# Fitting a nanobody to the P2 subunit of phenol 2-monooxygenase

How does a binder cover a surface that mixes nonpolar side chains with exposed peptide backbone? Burying hydrocarbon is generally favorable, but each polar group that loses its water needs a new hydrogen-bond partner. Our target, the P2 subunit of Pseudomonas phenol 2-monooxygenase, poses this problem across a site of strands, loops and a stretch of helix.

The structures and binding outcomes here are computational estimates, and none has been measured.

Target sequence: MSLVFIVLQDNDNARYLVEGIVEDNPQAKVLHQPALIRIEAENRLEIRRDTMEEKFGRTWDVQEMLVDVITIGGNVDEDEERFVLEWKN

Starting nanobody: QVQLQESGGGLVQAGGSLRLSCTTSGLTVSDVNVSWFRQAPGEEREFVGAIYSRIDSTDYADSVKGRFTISRDNAKNTFYLQMNSLKTEDTAVYYCAALYIRYGGTPRLFQYWGQGTQVTVSS

Numbering runs sequentially along each chain and follows no antibody scheme. Target residues are always labeled as such; all others belong to the nanobody. Each variant is built from and compared with the template, the best design so far.

## 1. S35L, S57I, D59E and L99F

Together, these mutations are predicted to stabilize the complex. In CDR1, S35 only grazes target T71, whereas L35 rests against target F5 and T71. In CDR3, F99 keeps leucine's contacts with target T71 and I72 and adds target V69 and I70.

In CDR2, I57 brushes target P34, A35 and L36, where serine had no regular partner. E59 preserves the salt bridge to target R38 and also lies against that residue. Greater nonpolar burial may explain the gain, but no single mutation can take the credit. This variant becomes the template.

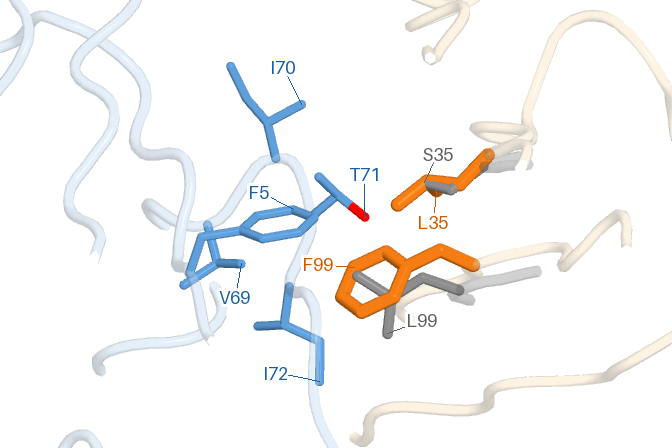
L99F and S35L, with old side chains in gray, new ones in orange, and target F5 and V69 through I72 in blue. Here and below, any dashes link polar atoms that lie close in one sampled model; the text counts only contacts that most of the models share.

## 2. N33S and F99I

This pair is superior by the score. S33 in CDR1 hydrogen-bonds to the backbone of target I70, as asparagine did. I99 retains only target I72 from the stretch that phenylalanine covered. Elsewhere, Q111 gains a hydrogen bond to the backbone of target V76, and L35 loses target T71. Smaller side chains may let the nanobody settle more comfortably against the strand. Both mutations are carried forward.

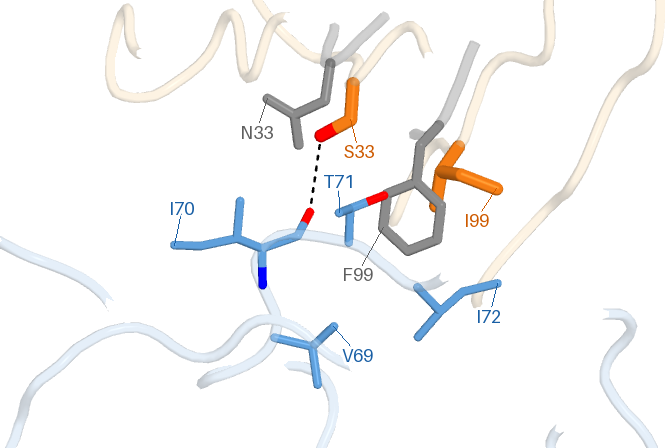
F99I and N33S beside target V69, I70, T71 and I72.

## 3. T106P

Predicted binding is essentially unchanged. T106 in CDR3 leans on target Q63, while proline finds no lasting partner, which suggests that this contact contributes little. The template keeps threonine.

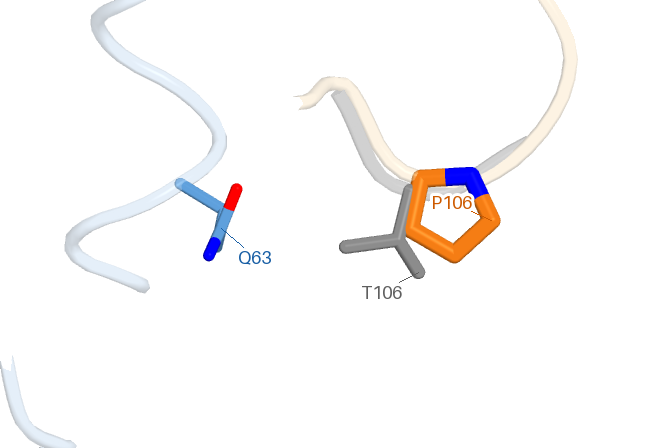
T106P near target Q63.

## 4. I99V

Shortening this side chain by one carbon is predicted to strengthen binding. Both residues sit against target I72, so the contacts do not explain the gain. Valine may supply the same branched, nonpolar surface with less crowding. V99 enters the template.

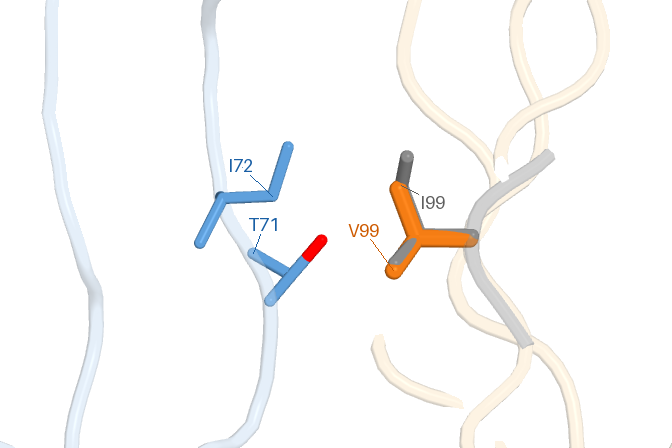
I99V beside target T71 and I72.

## 5. S33N

Restoring asparagine is predicted to destabilize the complex. The hydrogen bond to the backbone of target I70 survives, and N33 adds contact with target T71. Y103 even gains contact with target L66 and a hydrogen bond to the backbone of target V69. More contacts need not mean a better fit: the larger amide may sit awkwardly against the strand. Serine stays.

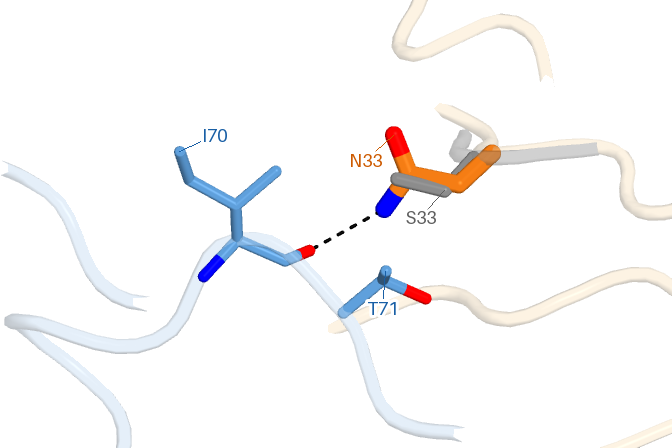
S33N next to target I70 and T71.

## 6. S33N and Y52M

The double mutation is inferior by the score and is set aside. N33 and Y103 behave as in variant 5. In CDR2, Y52 spans target V7, L36, I70 and T71, but methionine holds only the last two. E44 also loses its packing against target S2. A flexible chain plausibly covers this patch less well than a ring, although S33N alone could account for the decline.

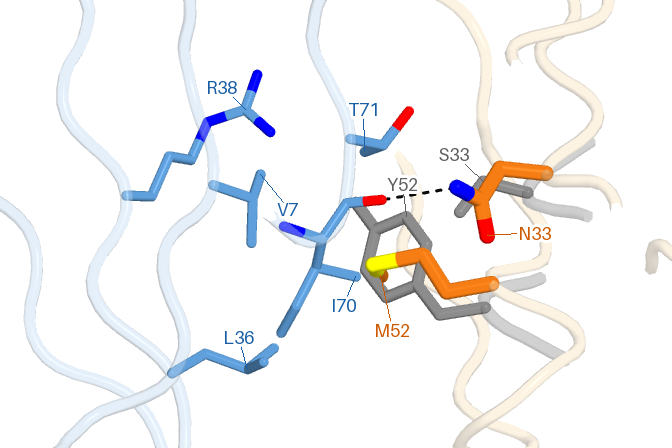
Y52M and S33N among target V7, L36, R38, I70 and T71.

## 7. I57M, E59F, Y103V and T106Q

This combination is predicted to weaken binding greatly. In the template, I57 skims target P34 through L36, Y103 meets target V67, and T106 meets target Q63. E59 pairs with target R38 and hydrogen-bonds to target Q33.

The variant cannot be placed reliably on the target, so its contacts are unknown. Phenylalanine can make neither of glutamate's polar interactions, which is one possible cause. The template stands.

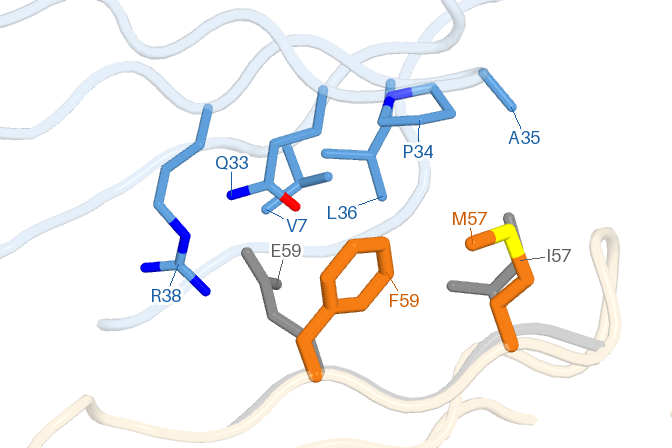
E59F and I57M laid onto the template's pose, near target Q33, P34, A35, L36 and R38.

## 8. S33D, V99L, Y103L and P107R

The score rates this variant far inferior, and it is dropped. D33 loses the hydrogen bond to the backbone of target I70. L99 adds target T71 to its contacts, L103 adds target L66, and R107 exchanges target L66 for target Q63 and V67. T106 leaves target Q63, and E44 loses its hydrogen bonds to the backbone of target M1 and S2.

An unpaired carboxylate beside the strand could be costly, as could losing proline's restraint on CDR3, but these effects cannot be separated.

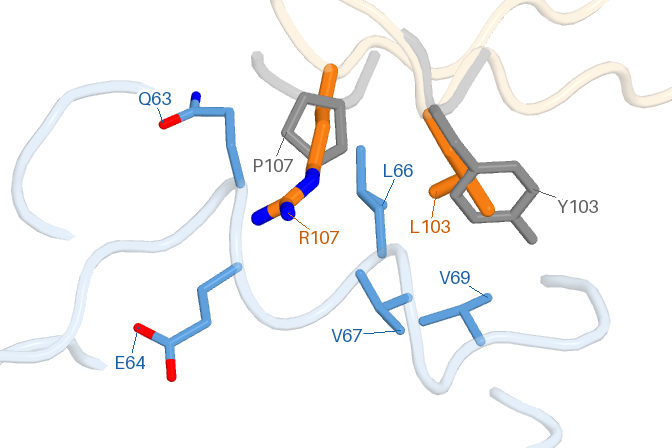
P107R and Y103L beside target Q63, E64, L66, V67 and V69.

## 9. Q111D

Aspartate here is predicted to weaken binding. Q111 in CDR3 lies against target I72 and V76 and hydrogen-bonds to the backbone of target G74 and V76. D111 makes only glancing contact with target G74 and N75, probably because its side chain is shorter and cannot donate a hydrogen bond. E44 also loses its bond to the backbone of target S2, while Y103 gains the contacts seen in variant 5. Glutamine is retained.

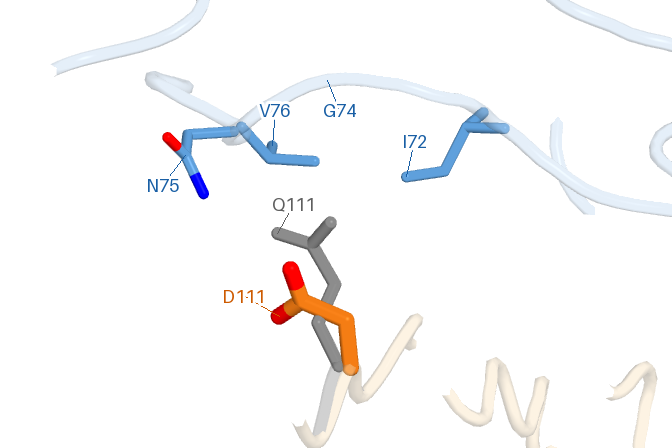
Q111D with target I72, G74, N75 and V76.

## 10. L109Y

The complex is predicted to be destabilized by this CDR3 mutation. Leucine bridges target L66 and I72. Tyrosine keeps target L66 but trades target I72 for target V76 and F83, and Y103 again makes its extra contacts. The aliphatic fit against target I72 may matter more than a longer reach. L109 remains.

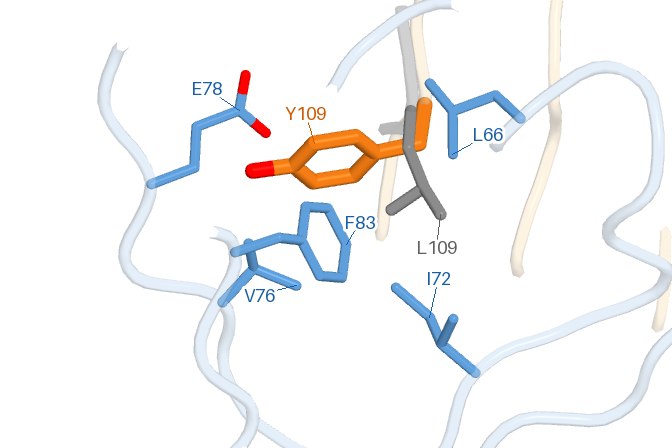
L109Y among target L66, I72, V76 and F83.

## 11. S33G, I57M, V99T and Y103L

These mutations are predicted to destabilize the complex severely, and none is kept. Glycine gives up serine's hydrogen bond to target I70. T99 merely brushes target T71 and I72, putting a hydroxyl where valine had a methyl. M57 gains firmer contact with target L36, and L103 keeps target V67. The losses along the strand are plausible causes, though neither is tested alone.

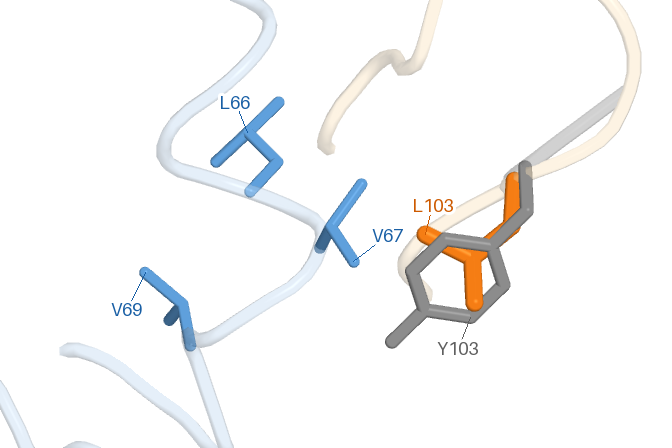
Y103L near target L66, V67 and V69.

## 12. L35S

This reversion is about level with the template by the score. Leucine touches target F5, whereas serine has no persistent contact. That packing appears dispensable, perhaps because framework F37 and F47 also cover target F5. The template retains L35.

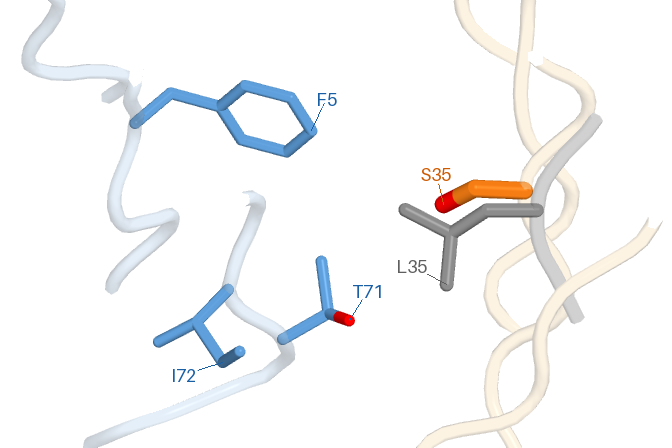
L35S with target F5, T71 and I72.

## 13. T106S

Removing threonine's methyl group leaves predicted stability about the same. Contact with target Q63 becomes marginal. As with proline in variant 3, loosening this contact seems to cost little, and the template is unchanged.

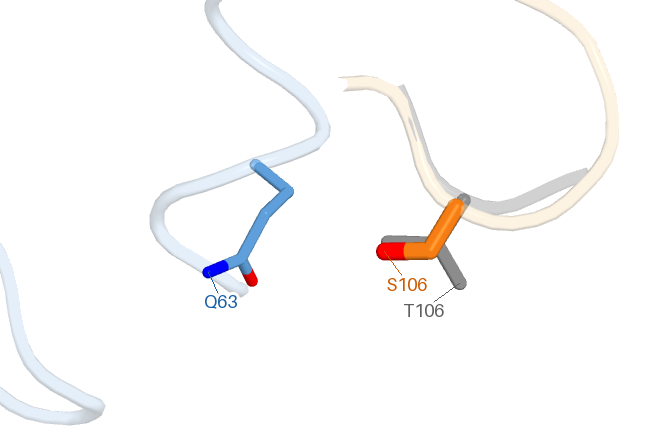
T106S beside target Q63.

## 14. S33D, E59D, V99L and I101L

Binding is predicted to weaken sharply. In the template, S33, V99 and I101 engage target I70, I72 and V69 respectively, while E59 holds target Q33 and R38. No dependable arrangement emerges for the variant, so we cannot tell which contacts survive. It shares S33D and V99L with variant 8, which casts suspicion on them without isolating either. Nothing is carried forward.

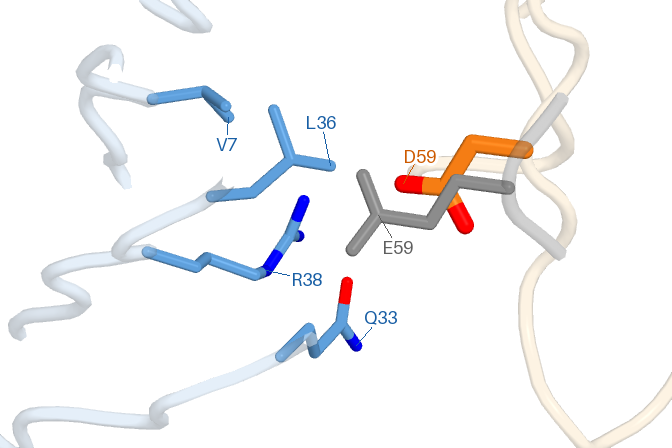
E59D near target V7, Q33, L36 and R38.

## 15. Y52F

Deleting this one hydroxyl makes the variant far inferior by the score. Phenylalanine still contacts target V7, L36, I70 and T71, so local contacts do not explain the drop. Elsewhere, E44 loses its hydrogen bonds to the backbone of target M1 and S2, which may reflect a shift in how the nanobody sits. Tyrosine stays.

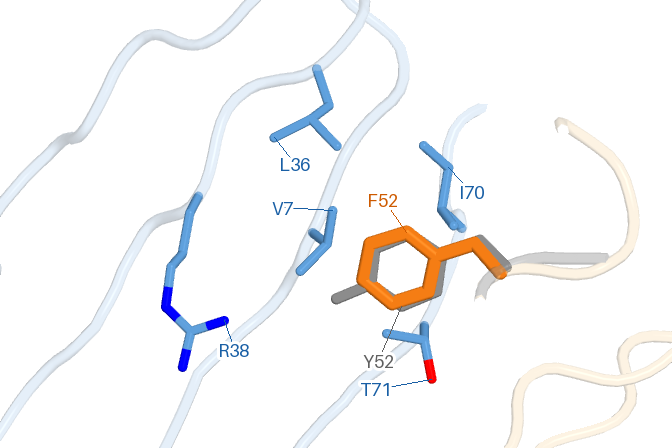
Y52F among target V7, L36, R38, I70 and T71.

## 16. Y103A, P107T, R108K and L109M

This reworking of CDR3 is predicted to weaken binding and is not adopted. A103 no longer reaches target V67. T107 maintains contact with target L66, which K108, like arginine, only skims. M109 keeps target L66 and I72 and adds target F83. T106 loses target Q63, and E44 its bond to the backbone of target S2. Thinner coverage of the helix or a more flexible loop could be responsible.

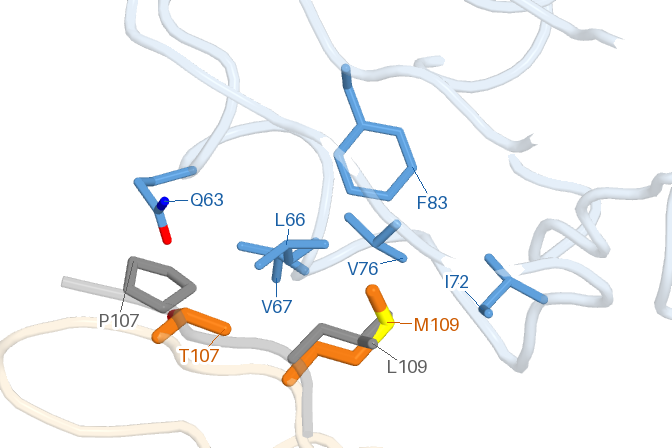
L109M and P107T with target Q63, L66, V67, I72 and F83.

## 17. E59W

Tryptophan is predicted to destabilize the complex greatly. Its ring contacts target V7, R38 and T71, but the salt bridge to target R38 and the hydrogen bond to target Q33 disappear. S33 gains contact with target T71, while I55 loses target I70. Added bulk apparently cannot replace charge pairing, a reading consistent with E59F in variant 7. Glutamate is kept.

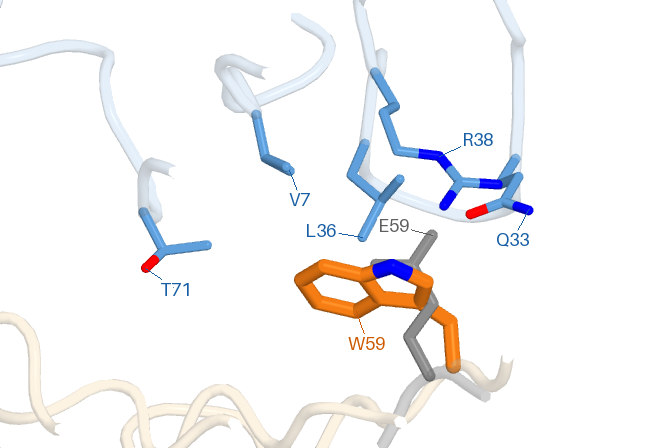
E59W beside target V7, Q33, L36, R38 and T71.

## The final design and what the target asks for

The best design is variant 4, which is far superior to the starting nanobody by the score and has a confidently predicted interface. It carries N33S, S35L, S57I, D59E and L99V.

Final sequence: QVQLQESGGGLVQAGGSLRLSCTTSGLTVSDVSVLWFRQAPGEEREFVGAIYSRIDITEYADSVKGRFTISRDNAKNTFYLQMNSLKTEDTAVYYCAAVYIRYGGTPRLFQYWGQGTQVTVSS

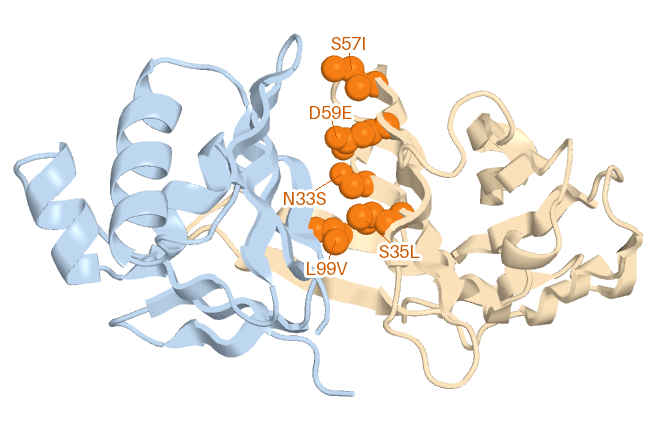
The final complex, with the target in pale blue, the nanobody in pale orange, and side chains that differ from the start as orange spheres.

Along target I70 through I72, the predictions favor compact side chains: serine at 33 to hydrogen-bond with the backbone, and valine at 99 for nonpolar contact. Around them, they favor tyrosine with its hydroxyl at 52, glutamate at 59 to pair with target R38, leucine at 109 between target L66 and I72, and glutamine at 111 to reach the backbone of target G74 and V76.

Y103 and P107 cover the target helix, although neither is varied alone. Framework F37, E44, R45, F47 and W113 engage the region around target M1, S2, F5 and W87, and their preferences are untested. Positions 35 and 106 tolerate the single mutations tried.

The predictions disfavor asparagine at 33, phenylalanine at 52, aspartate at 111, and the aromatic replacements tried at 59 and 109. Overall, they reward side chains of suitable size with matched polar groups more consistently than they reward extra contacts.